# A minibinder for an ArsR/SmtB family transcription factor

Our target is a metalloregulator ArsR/SmtB family transcription factor from Solirubrobacterales.

Target sequence: MPHPSEHRSLSAPLEREEGDRIAEAMSAFTAPSRVRLLYALVAGESTVEELAVAAEVSATVASQQLRVLRQLGAVAVRRDGRHAFYRLRDHHMADLLAAVRNHAEHDRYSQGTTADVATEGASA

Starting binder: SEMSAEDFLEFLENIAQIFLEDEEYGVPYEDFSEEERKEFIDILIDYFIKLKKAEEEGLSDEELDKIKAERKAAEKKLIDKVKERNQ

The predicted pose of the binder on its target:
């Protein structure tokens, strides 16, 4: 049986090439429109057309991005005849996306005032 | 803002579990050693990089099928190692 502590001290710093590979893989998920697509799905199932509006892209681009997100394991699709409905694969994805949103909102609030955004949302 | 590397690696562990279920390899994620989990994560990193590059080139069905087959082949080799170790 392998000895984890003897195999290699995996607390050692990452080599530059390994860090570069991780960063490149991360970029598959961090494009703003792709993040918007995933975020729109936190609230529930959506069609390509609804997701295109949320991500501010064409339906063709949204469909292409959703196809990649399916292959990445992030979303699933169900078909009901002529209609396709996309959803996050499971709630672990929603939890991770919530954590990413909190980081983004913290960053945004640090650069600008959240009072303007909160006031605009509450003025209804 | 950007996803931290820690968040991304946690996301990849979720994906690994999804792929184990989808492919029905018959080995639960908790049976993987720490090193085997890192190997699985490395397989997923390569897969994501190839998908990103394929998307930039137009993302043909043929290229998708090839990239998926390569991922599954690498996963199968890893799964075989886990099964042999558990004998």

Every structure and every effect on binding we discuss is a computed prediction rather than a measurement.

## 1. F8→Y + D42→E

This candidate's predicted affinity sinks below the starting design's. In the binder's first helix, F8 rests against target A25, M26 and F29; tyrosine keeps M26 but shifts toward I22 and A23. In the second helix, E42 preserves the salt bridge to target R21 but nears the like-charged E18. Either change could be responsible, and we keep neither.

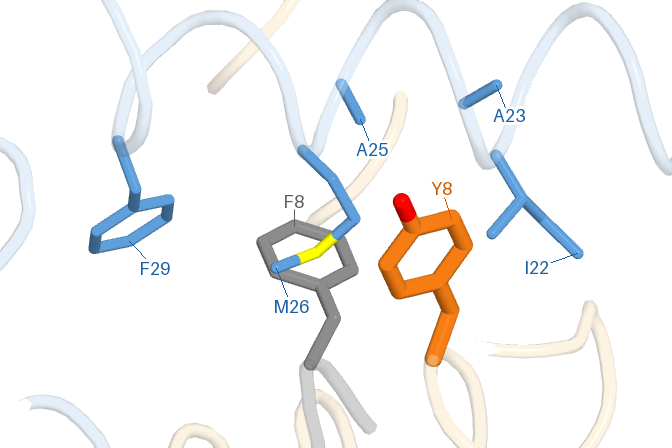
F8→Y beside target I22, A25, M26 and F29, with the old side chain gray, the new one orange and target residues blue. These views use one predicted model apiece and draw its polar contacts as dashes; the text counts only contacts that most of the models share.

## 2. E2→P + F8→Q + L64→V

From what the model says, these replacements likely enhance binding. Glutamine lies against target I22 and M26, while binder F11 and L12 gain M26 and binder I15 gains F29. Perhaps removing the ring lets these neighbours settle in. Near the binder's N-terminus, P2 brushes target V100 and H103; in the third helix, V64 gives up target R67 and grazes Q71. We cannot divide the credit, and all three carry forward.

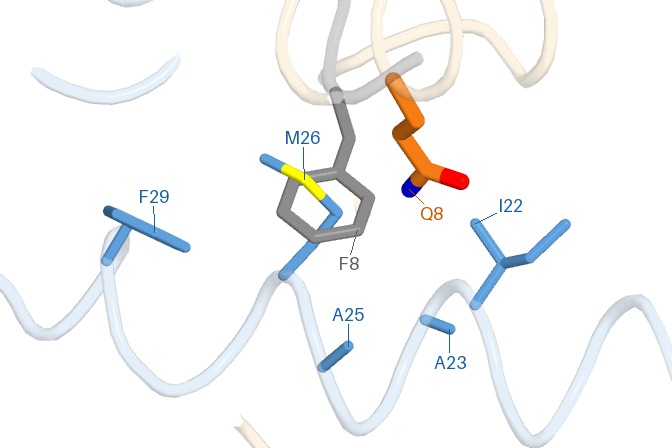
F8→Q with target I22, A25, M26 and F29.

## 3. I18→D + K68→E

With these replacements, the best design so far is predicted to be outperformed. Binder I18 already leans on target R89. Aspartate keeps that contact and adds a salt bridge, which plausibly outweighs having target D90 nearby. Binder position 68 makes no lasting contact before or after, though we cannot rule out a contribution. Both stay.

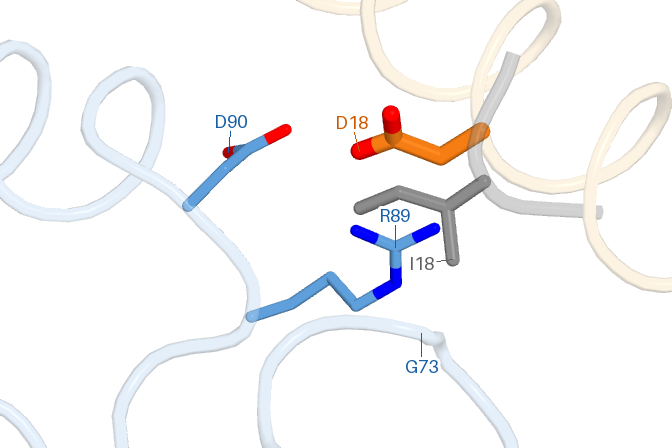
I18→D with target R89 and D90.

## 4. E55→D

The candidate's modelled engagement with the target intensifies, and here we can credit a single replacement. In the binder's second helix, both acids form a salt bridge with target R34 and a hydrogen bond with Q65. Aspartate also restores a contact with target V68 that slipped away in the previous step. The shorter side chain apparently fits more snugly, and we carry it forward.

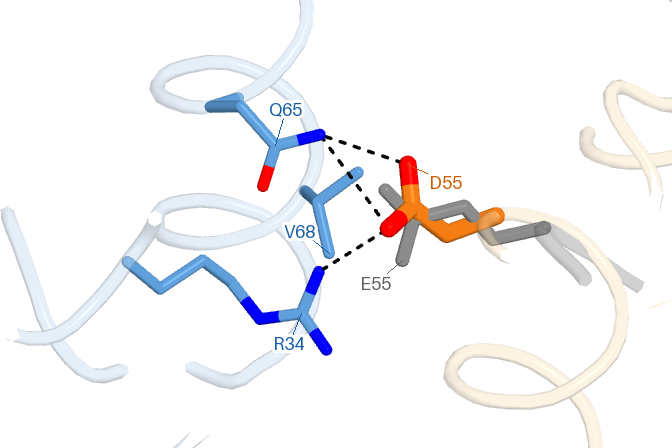
E55→D with target R34, Q65 and V68.

## 5. S1→L + F11→M + K38→H

With this trio included, we expect the binder to fall far short of the best design so far. Binder F11 nestles among target M26, F29, H92, M93 and L96; methionine keeps only L96 and picks up A99. Leaving that largely hydrophobic pocket may cost more than binder H38 gains by hydrogen bonding to target E18. Binder L1, meanwhile, loses serine's faint touch on target H103.

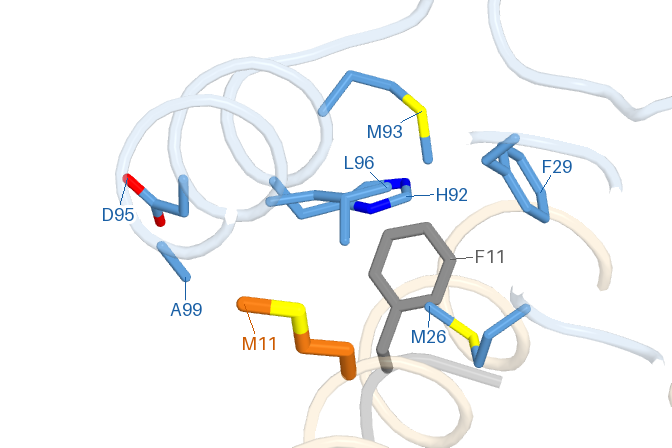
F11→M with target M26, F29, H92, M93, L96 and A99.

## 6. F11→L + K38→E + I49→K

Here, predicted binding goes down sharply, and the binder sits differently. Its L11 keeps target M26 and F29 but faces Q71 and L72. Binder K49 forms a salt bridge with target E24 while losing A25, and E38 has no stable partner. A new charge pair evidently does not guarantee a better interface.

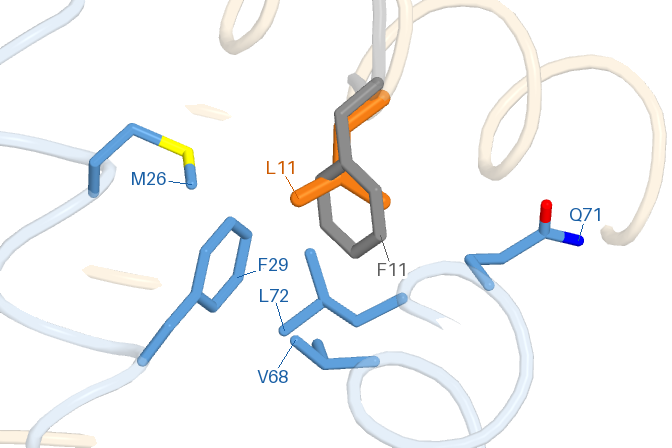
F11→L with target M26, F29, Q71 and L72, the old binder laid onto the new pose.

## 7. L12→F + F19→H + K52→H

Affinity probably drops far below the best design so far. Binder F12 spreads from target M26 onto I22, A25 and F29, and H52 keeps lysine's contacts with target S27 and A28. But the more polar H19 lets go of target L72 and G73, and binder D18 loses target R89. Those losses at the end of the first helix may explain the drop.

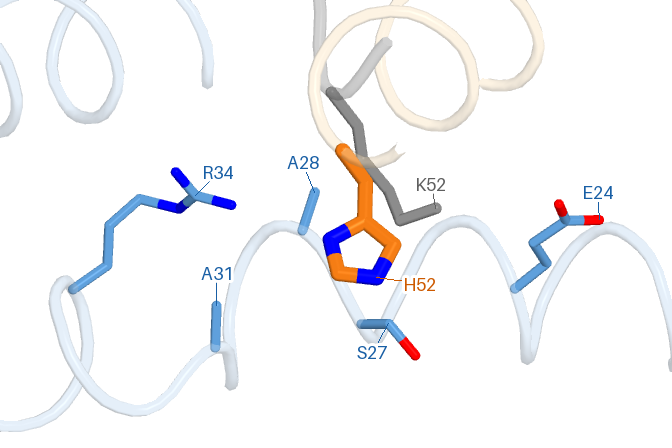
K52→H with target E24, S27 and A28.

## 8. D18→G + D46→Y

The model suggests this pair has little effect on binding. Glycine trades the salt bridge to target R89 for a backbone hydrogen bond, while binder position 46 only skims target R21 either way. The acid at 18 may therefore be dispensable, although tyrosine could be masking a loss. We keep the best design so far.

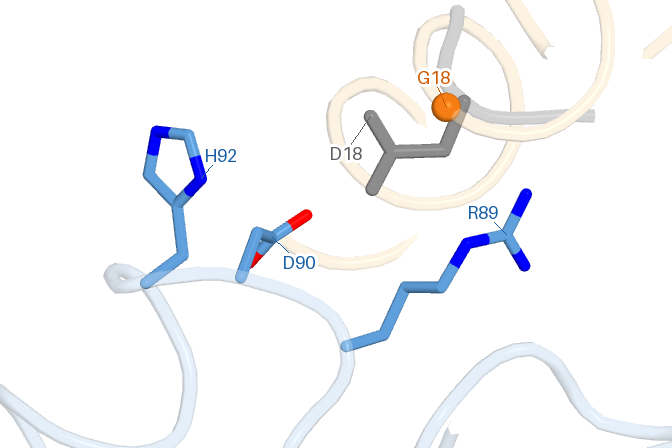
D18→G with target R89, D90 and H92.

## 9. Q8→L + F11→L

If we make these replacements, the best design so far remains much the better predicted binder. L8 meets target I22 and M26 just as glutamine does, but L11 holds only target L96. Binder N14 also loses its hydrogen bond to target H92. Leucine may fill this pocket less well than a flat ring, though position 8 could share the blame.

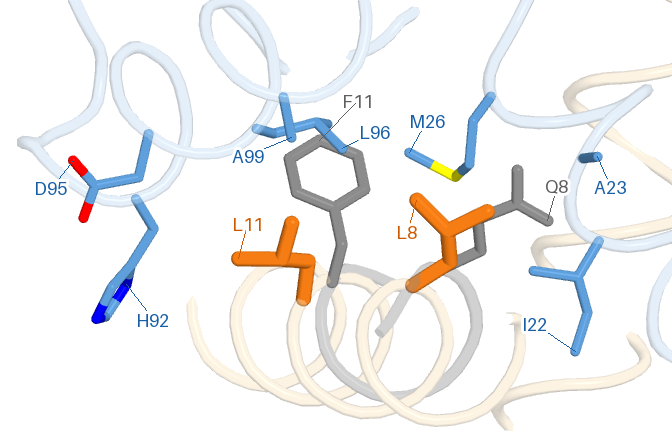
Q8→L + F11→L with target I22, M26, H92 and L96.

## 10. F11→W + I45→Y

Predicted engagement fades drastically, and the model cannot place the binder with confidence. Both replacements add bulk, one in the pocket around target F29 and the other where binder I45 meets target R21 and A25. Crowding is plausible, but we have no reliable new contacts to check.

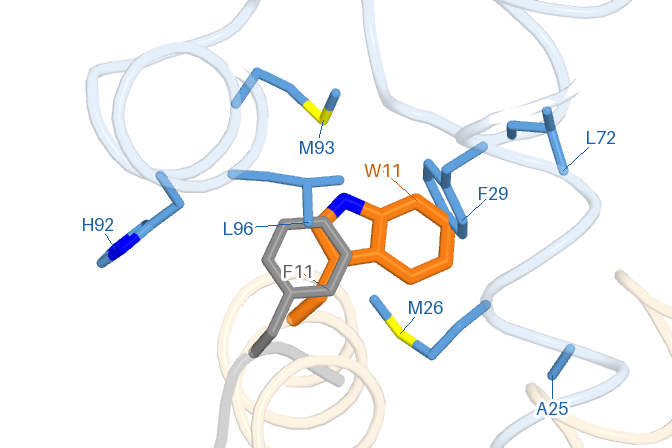
F11→W with target M26, F29, M93 and L96, the variant laid onto the earlier pose.

## 11. E6→A + Q8→L

Carrying this pair, the binder is expected to underperform the best design so far by a wide margin. L8 retains target I22 and M26, and alanine loses only a glancing contact with target S11. Farther off, binder D55 loses target Q65 and V68, and P2 loses H103. The local contacts do not explain so large a decline.

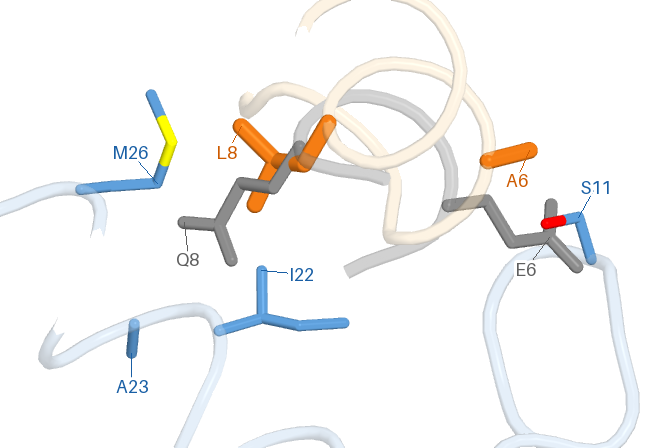
E6→A + Q8→L with target S11, I22 and M26.

## 12. L9→K + F11→L + D55→E

For this combination, computed binding falls steeply, with no dependable placement. Lysine puts a charge where binder L9 meets target L10 and I22, position 11 loses its ring, and position 55 returns to the less favored acid. Any of these could contribute.

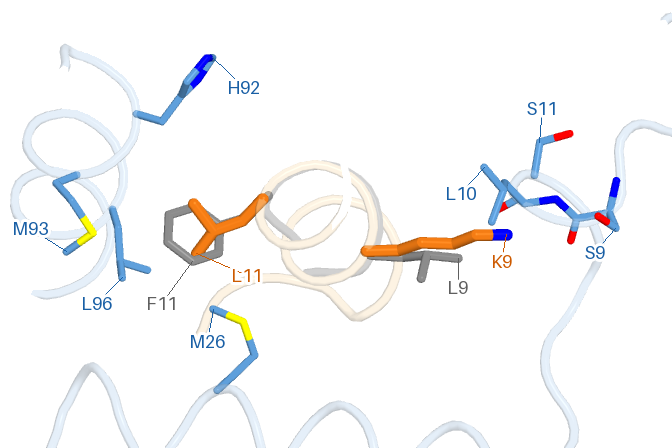
L9→K + F11→L with target L10, M26, M93 and L96, the variant laid onto the earlier pose.

## 13. A5→S + E13→L + D42→Q

Predicted affinity falls below the best design so far. Neutral Q42 turns the salt bridge with target R21 into a hydrogen bond. Binder S5 lightly touches target L14, G19 and I22, while L13 drops a faint contact with target L10. Lost charge may matter, but our candidate with E42 kept the charge and also declined.

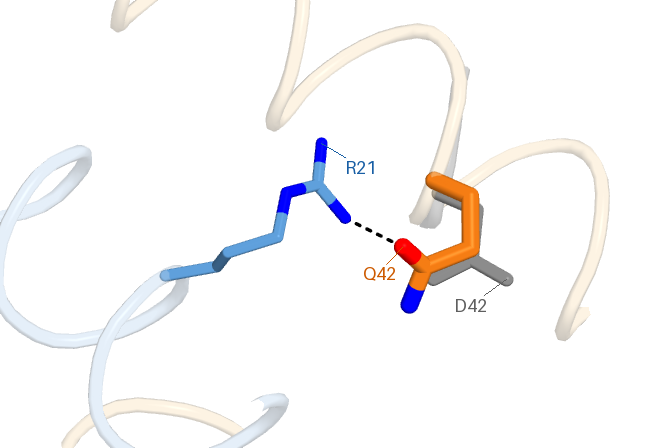
D42→Q with target R21.

## 14. S1→Q + I45→V + D55→E

According to the model, these replacements likely diminish binding greatly. Binder Q1 grazes target H103 and H106, and the smaller V45 still meets target R21 and A25. Binder E55 keeps target R34 but loses Q65 and V68. That fits the earlier preference for aspartate, without excluding a cost from the other two.

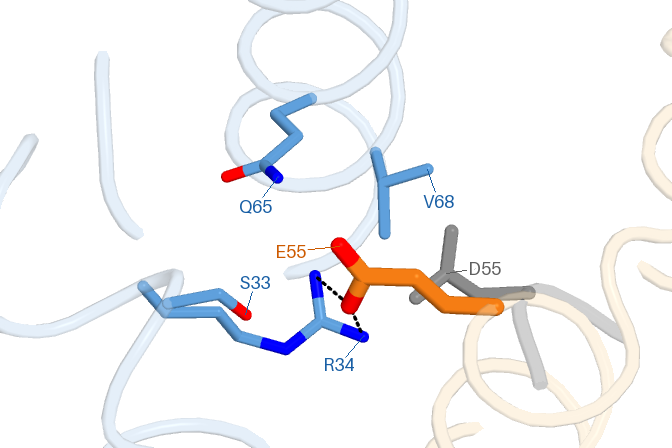
D55→E with target R34, Q65 and V68.

## 15. F48→M

With this replacement, the best design so far is predicted to bind far better than the candidate. In the binder's second helix, methionine reaches the same target residues as phenylalanine: A25, F29 and L72. So the partners alone explain nothing. We can infer that a broad, rigid ring fills this hydrophobic patch better than a flexible chain.

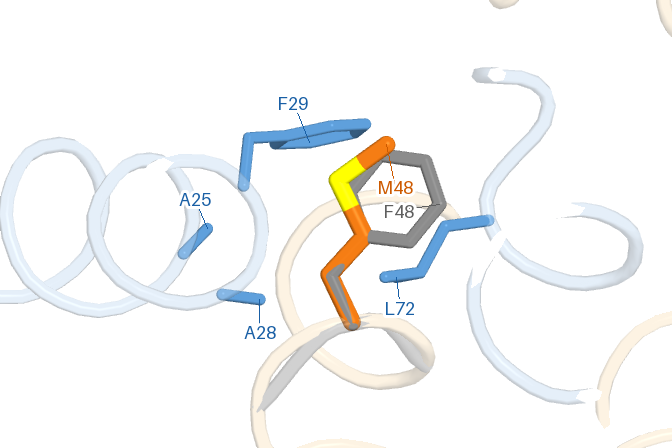
F48→M with target A25, F29 and L72.

## 16. F19→I + E21→D + L51→I

Modelled engagement weakens greatly. Binder I19 loses target L72 and G73, as histidine did, and the shorter D21 no longer reaches target R89. Binder I51 keeps target L72 but exchanges Q71 for V68. Lost reach along the first helix is a reasonable, unproven explanation.

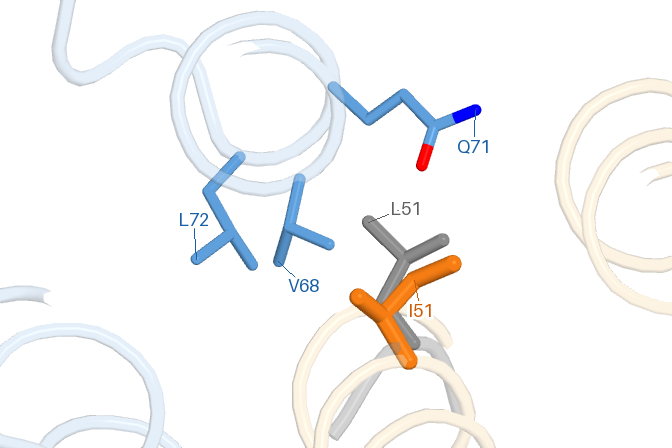
L51→I with target V68, Q71 and L72.

## What this target wants

Our best design overall is candidate 4, carrying E2→P + F8→Q + I18→D + E55→D + L64→V + K68→E. It is predicted to bind far better than the start, with a confidently modelled interface.

Final binder: SPMSAEDQLEFLENIAQDFLEDEEYGVPYEDFSEEERKEFIDILIDYFIKLKKADEEGLSDEEVDKIEAERKAAEKKLIDKVKERNQ

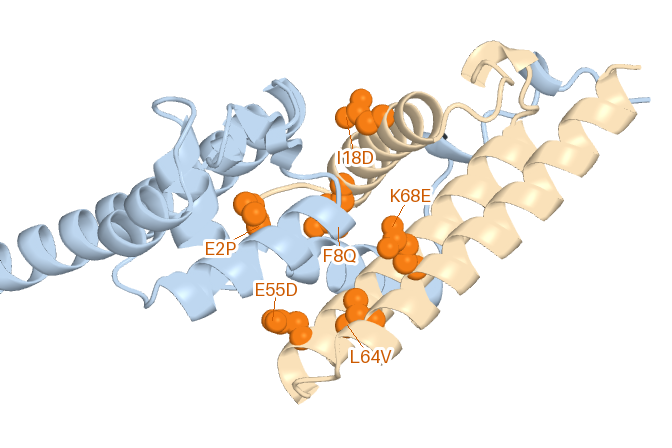
The final complex, with the target pale blue, the binder pale orange and side chains that differ from the start as orange spheres.

The predictions favor an aromatic core: binder F48 against target A25, F29 and L72, F11 among target M26, F29, H92, M93 and L96, and F19 against target L72 and G73. Only F48 is tested alone, but every candidate replacing any of them fares far worse. Binder L9, L12, I45, I49 and L51 supply the surrounding hydrophobic contacts.

Around that core, the predictions favor acids facing the target's arginines: D55 at R34, D42 at R21, D18, E21 and D22 at R89, and D61 and D65 at R67. Length appears to matter, most clearly at binder position 55, where aspartate beats glutamate, while position 18 looks more forgiving.

Finally, the predictions lean toward glutamine at binder position 8 over leucine or tyrosine, though always alongside other changes. They argue against trading the core phenylalanines for slimmer, bulkier or more polar side chains, even when the same contacts seem to survive.